The target is a hemerythrin-like domain-containing protein from Burkholderiales.

Target sequence: MRETPTLTWGDALLMGHGPMDEIHQEFVQLAGRLETACDEQLSGLLQTMEAHLQHHFAEEDQWMLSTGFPPRDCHIDEHAAVLKSVAEVRVKLAEGNVALCRDLTRALLDWFPGHATHLDSALAHWLSKQRFGGKPVVIRRNILSSAESH

Starting minibinder: MILDLASGNITKEELEKWLKEGKKELIKERLKKFAKGMFSSKEGSAISLNIQLNSFRTIARSALHFVPPEYVKELAKLVEETYEEIKKELQ

The two are predicted to dock like this:
């Protein structure tokens, strides 16, 4: 399926933690490539996305564990569940199931803004507290409150 | 903010009042409202529904770290009941 990318990088996704923002920007780029790729490109792009997510979640999990982030257990469990889904789809794509890969791509695009704004923003704020005594460094209130709870 | 999201857009004070008054069905209604906001734009595959439903539960569980400890056990139970009710509704 070849469509204009649904998710684009912008201020609404900024968390204010440099390394986290770099990782999130890479996710957005890869998700867009997956969304607009032709079928022949999916296997390589999904492998790249899986590797990205393995690194992405490993970094965030390490930050949570090393700093004692209070809601870390459920956050880490969500990371693991997403990776499990990605790995299962990689296997099915290798068996020819292109439609399932398209479904996963859509699921990741739908999932990421909520995950970032509700979970990773709390982590970014927590990491700022560990480094700067709890003062927000980059995150503005309107960015954190941009989540819409319909 | 996180409490508002987990409790379906109610304030912390409203949530504490409802817990003290034993209004568990109102709390579950607000949690379902929040979850509906996450799902309303799509009829998803099993993968999409599983990821989004799990994300709702994760966001709600994360918010429990910000409520007074005496309410955590009851709220955790309501979150899990809401998760199961939504899961049945999506089948």
């Amino acid at each position: 399926m070849r469509e204009t990318p649904t998710l684009t990088w912008g201020d609404a996704l900024l968390m204010g933690h440099g390394p986290m923002d770099e990782i999130h920007q890479e996710f957005v780029q890869l998700a867009g490539r997956l969304e607009t790729a032709c079928d022949e490109q999916l296997s390589g792009l999904l492998q790249t996305m899986e590797a990205h997510l393995q690194h992405h979640f490993a970094e965030e999990d390490q930050w949570m564990l090393s700093t004692g982030f209070p809601p870390r257990d459920c956050h880490i469990d969500e990371h693991a569940a997403v990776l499990k889904s990605v790995a299962e789809v990689r296997v099915k794509l290798a068996e020819g199931n292109v439609a399932l890969c398209r479904d996963l791509t859509r699921a990741l695009l739908d999932w990421f803004p909520g995950h970032a704004t509700h979970l990773d923003s709390a982590l970014a704020h927590w990491l700022s507290k560990q480094r700067f005594g709890g003062k927000p460094v980059v995150i503005r209130r309107n960015i954190l409150s941009s989540a819409e709870s319909h | 903010m996180i409490l508002d999201l987990a409790s379906g857009n109610i304030t912390k004070e409203e949530l504490e009042k409802w817990l003290k008054e034993g209004k568990k069905e109102l709390i579950k209604e607000r949690l379902k409202k929040f979850a509906k906001g996450m799902f309303s734009s799509k009829e998803g595959s099993a993968i999409s529904l599983n990821i989004q439903l799990n994300s709702f539960r994760t966001i709600a569980r994360s918010a429990l770290h910000f409520v007074p400890p005496e309410y955590v056990k009851e709220l955790a139970k309501l979150v899990e009941e809401t998760y199961e009710e939504i899961k049945k509704e999506l089948q």

Nothing here is measured in a lab: the structures and the outcomes are all computer predictions.

The first trial is K36A, which shortens a lysine in the binder's first helix that has no lasting contact with the target. Predicted binding is essentially unchanged. The alanine makes no contact either, which probably explains the indifference, and the starting sequence remains the working design.

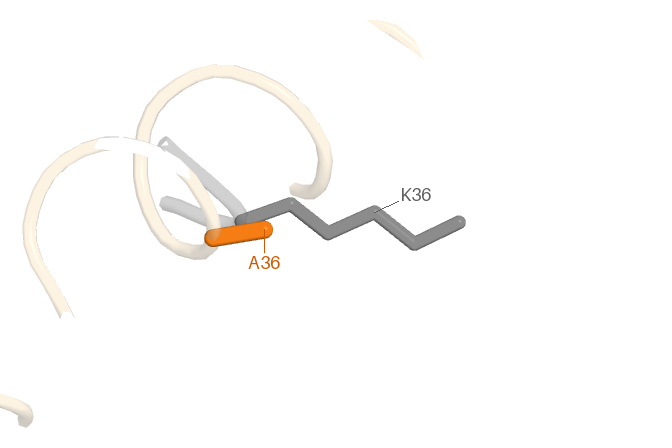
K36A, with the old side chain in gray and the new one in orange; target residues, blue in close-ups, are too distant to appear here. These views use one predicted model apiece and draw its polar contacts as dashes; a bond that most other predictions lack is treated as absent in the text.

H65M replaces a histidine in the binder's second helix that rests against the target's loop prolines P70 and P71. The substitution is expected to hurt, so H65 stays. Methionine touches the same prolines, leaving the loss unexplained by contacts, though a flat, polar ring may suit this loop better than a flexible chain.

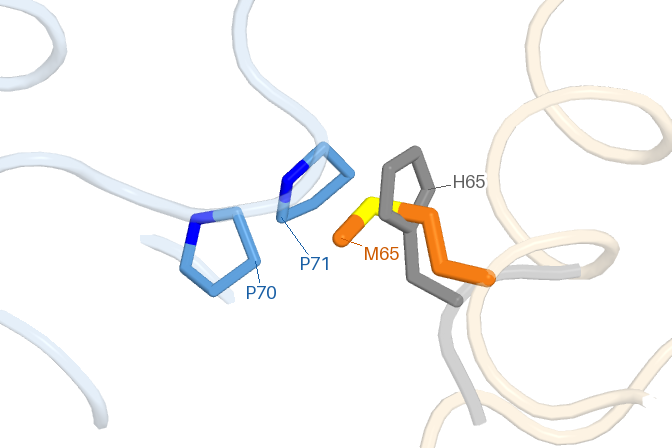
H65M beside target residues P70 and P71.

Also in the second helix, I51F changes an isoleucine that leans on the target's W111. This variant is predicted to bind better and becomes the working design. The phenylalanine keeps W111 and also reaches target residues V82, S85, L104, A107 and L108, suggesting that the ring fills a mostly hydrophobic pocket that isoleucine only partly occupies. Nearby, binder I47 picks up the target's D103 and A107, and binder S48 gains a hydrogen bond to target D110.

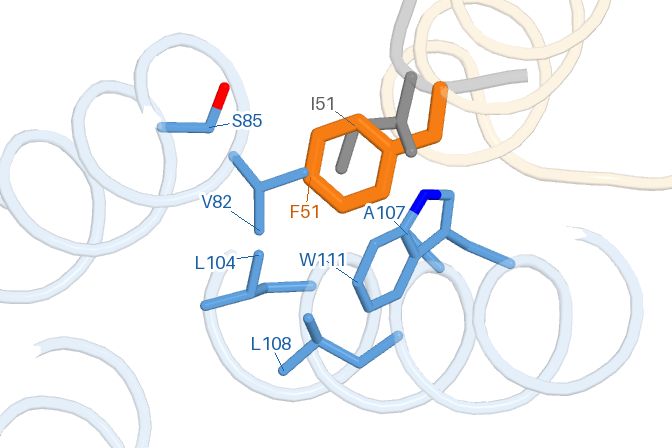
I51F among target residues V82, S85, L104, A107, L108 and W111.

T58L alters a second-helix threonine that touches the target's C74, E78 and L119 and hydrogen-bonds to E78. It scores far below the working design. Leucine still meets E78 and L119, but the hydrogen bond and the C74 contact disappear, the binder shifts, and its F66 leaves target P71. A larger side chain with no hydroxyl is probably a poor neighbor for the glutamate.

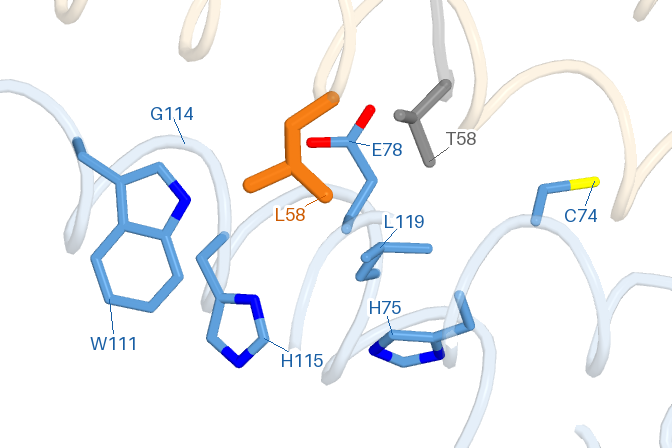
T58L with target residues C74, H75, E78, W111, G114, H115 and L119.

S48D puts an acid in place of the second-helix serine that sits against target A107 and hydrogen-bonds to D110. The computed effect is neutral, and S48 is retained. Aspartate touches both target residues, bringing its negative charge close to that of D110, while binder S55 loses its hydrogen bond to target E78. These changes look costly, and the contacts do not reveal why they are tolerated.

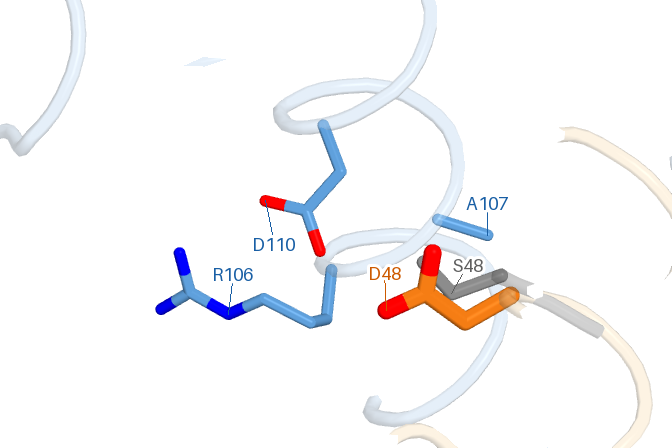
S48D near target residues R106, A107 and D110.

Early in the binder's second helix, K42P swaps out a lysine that has no regular partner on the target. The prediction hardly moves, so the working design stands. Proline also stays clear of the target, and helices often accept it in their first turn, which may be why it does no evident harm.

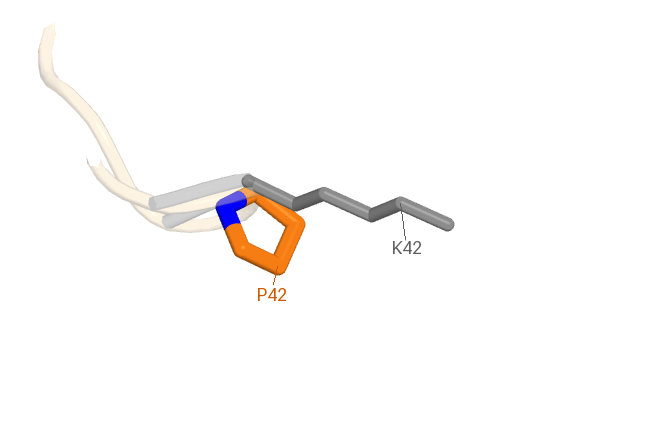
K42P, with no target residue near enough to show.

F51S exchanges the binder's phenylalanine, nestled among target V82, S85, L104, A107, L108 and W111, for serine. This is expected to reduce affinity sharply, and the binder can no longer be placed reliably on the target. A small polar group presumably leaves the pocket empty and removes a main anchor.

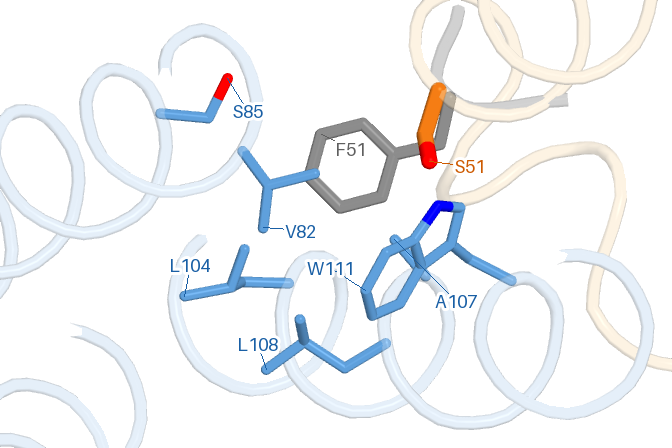
F51S, overlaid on the earlier design's pose, with target residues V82, S85, L104, A107, L108 and W111.

With T58I, the substitution again falls on the binder threonine that contacts target C74 and L119 and hydrogen-bonds to E78. It is computed to be strongly unfavorable. Isoleucine holds on to C74 and E78 but gives up L119 and the hydrogen bond. It branches at the same carbon as threonine, so branching is not enough. The missing hydroxyl and extra bulk, both shared with leucine, are the likely problems.

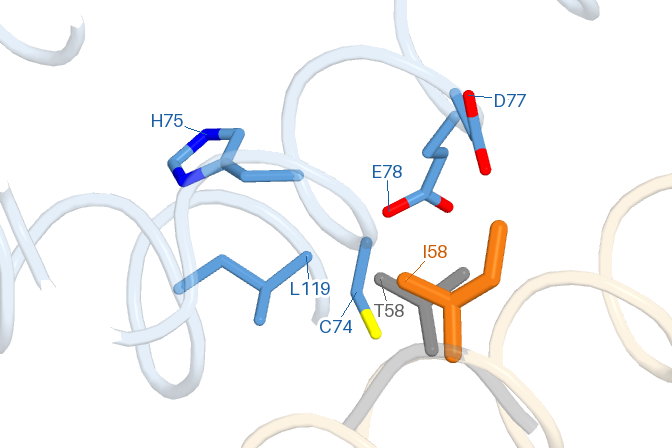
T58I alongside target residues C74, H75, D77, E78 and L119.

F51N puts an amide where the binder's ring meets the target pocket lined by V82, L104, L108 and W111. The variant is predicted to bind far worse, and F51 stays. As with serine, no trustworthy bound arrangement emerges. Asparagine is somewhat larger, but apparently still too small and polar for this site.

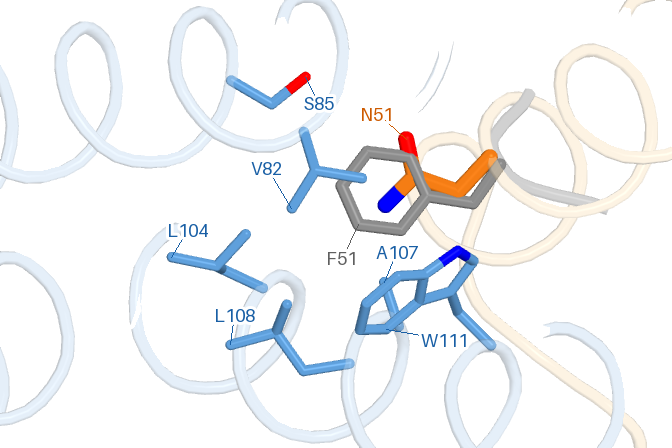
F51N with target residues V82, S85, L104, A107, L108 and W111.

At the binder's N-terminus, M1F replaces a loop methionine that lies against target A122. It scores below the working design and is dropped. Phenylalanine finds no stable contact, and binder F66 loses touch with target P71. The flexible methionine may settle on this surface more easily than a rigid ring.

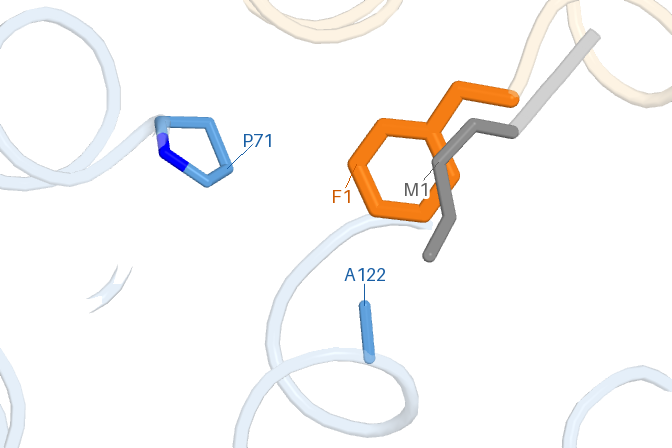
M1F with target residues P71 and A122.

S48V returns to the binder serine that touches target A107 and donates a hydrogen bond to D110. The substitution is expected to hurt badly. Valine contacts target D103 instead, binder I47 loses target L100 and A107, and binder F51 loses L104. Aspartate also gives up the hydrogen bond yet is tolerated, so the likelier cause is that valine's branched, nonpolar shape disturbs the neighboring packing.

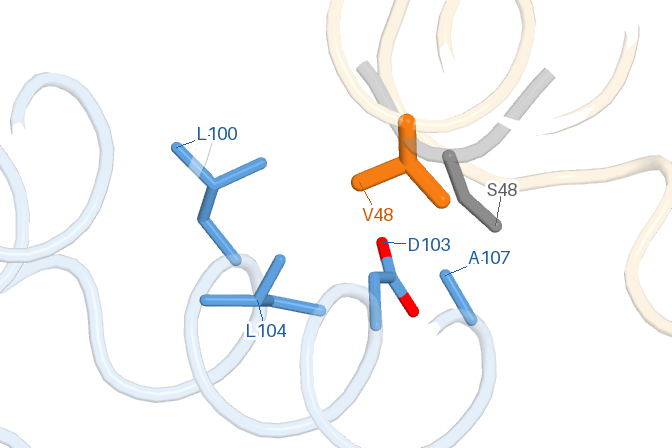
S48V, with the old binder overlaid on the new pose, near target residues L100, D103, L104 and A107.

One helical turn earlier, S45R changes a binder serine that rests on target D103. It is expected to enhance affinity greatly and joins I51F in the working design. Surprisingly, the arginine has no persistent contact with the target. Elsewhere, binder K33 gains a salt bridge to target D110, binder M38 meets R106, and binder A6 meets H125. Meanwhile, binder F34 leaves target H118, and binder I47 leaves D103 and L104. Arginine may encourage a different seating, or its charge may complement this acidic region from a distance, but the contacts do not establish the cause.

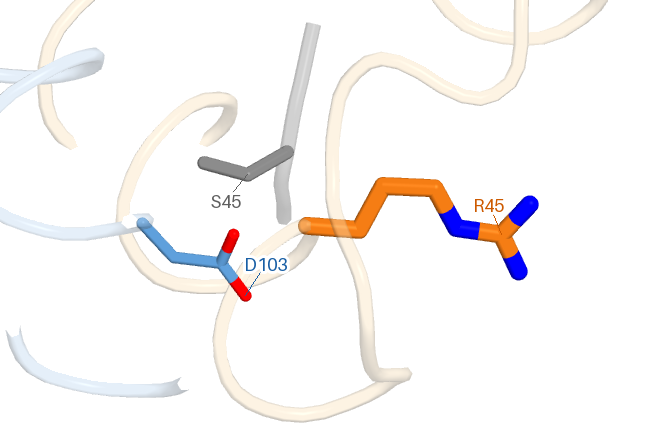
S45R near target residue D103.

S62Y enlarges a second-helix serine that touches target P71. Against the updated working design, the change is computed to be unfavorable, and it is not kept. Tyrosine reaches the target's F69, L119 and A122 as well as P71, so lost contacts cannot explain the result. The ring may simply be too bulky to fit comfortably.

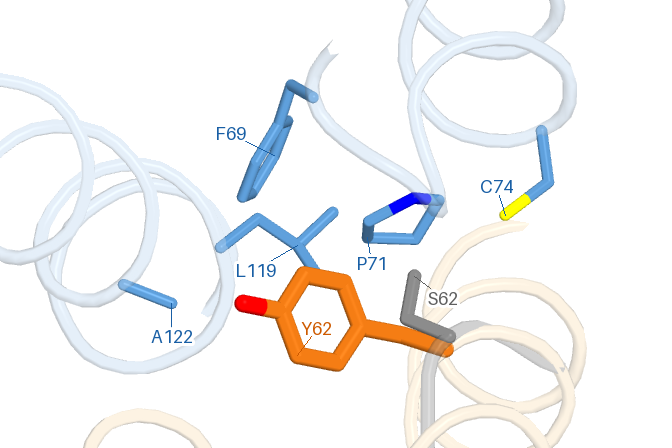
S62Y among target residues F69, P71, C74, L119 and A122.

K28E reverses the charge of a lysine in the binder's first helix that does not steadily engage the target. The variant scores about level with the working design, which keeps K28. A backbone hydrogen bond appears between binder A6 and target H125, but the glutamate itself finds no partner, so charge at this position probably matters little.

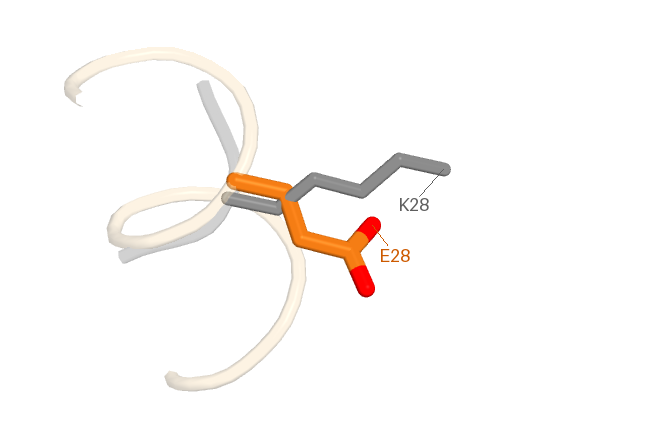
K28E, with no target residue within drawing range.

I47F substitutes a ring for the second-helix isoleucine that now rests on target L100. The design is predicted to bind much worse, so I47 stays. Phenylalanine contacts target S85 and V89 instead. In the adjoining binder loop, F39 loses target D103 and R106, and S40 loses its backbone hydrogen bond to D103. Accommodating the ring seems to pull that loop off the target.

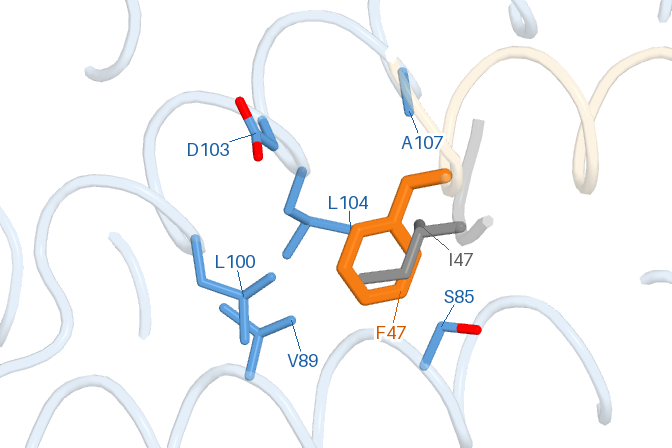
I47F with target residues S85, V89, L100, D103, L104 and A107.

The best design overall is I51F+S45R, which is predicted to bind far better than the start.

Final sequence: MILDLASGNITKEELEKWLKEGKKELIKERLKKFAKGMFSSKEGRAISLNFQLNSFRTIARSALHFVPPEYVKELAKLVEETYEEIKKELQ

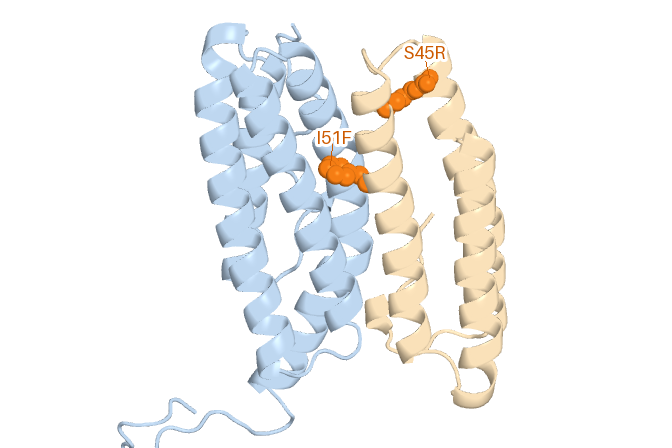
The final complex, with the target in pale blue, the binder in pale orange and the I51F+S45R side chains as orange spheres.

For this target, the predictions favor a large hydrophobic anchor at binder position 51, where phenylalanine fits among target V82, L104, L108 and W111. They also favor threonine at 58, offering a hydroxyl to target E78, and arginine at 45, whose benefit appears indirect.

In the final model, polar contacts support this core. Binder R30 and K33 form salt bridges with target D110, while the binder loop from M38 to S41 grips target D103 and R106, although no trial substitutes these residues. At the target's P70 and P71 loop, the preference is for binder H65, which hydrogen-bonds to the P70 backbone, and a small residue at 62.

The predictions argue against small polar residues at binder position 51, larger aliphatic ones at 58, valine at 48 and methionine at 65. Aromatic bulk seems to pay only where a pocket can receive it: it is expected to help at 51, but to hurt at 1, 47 and 62.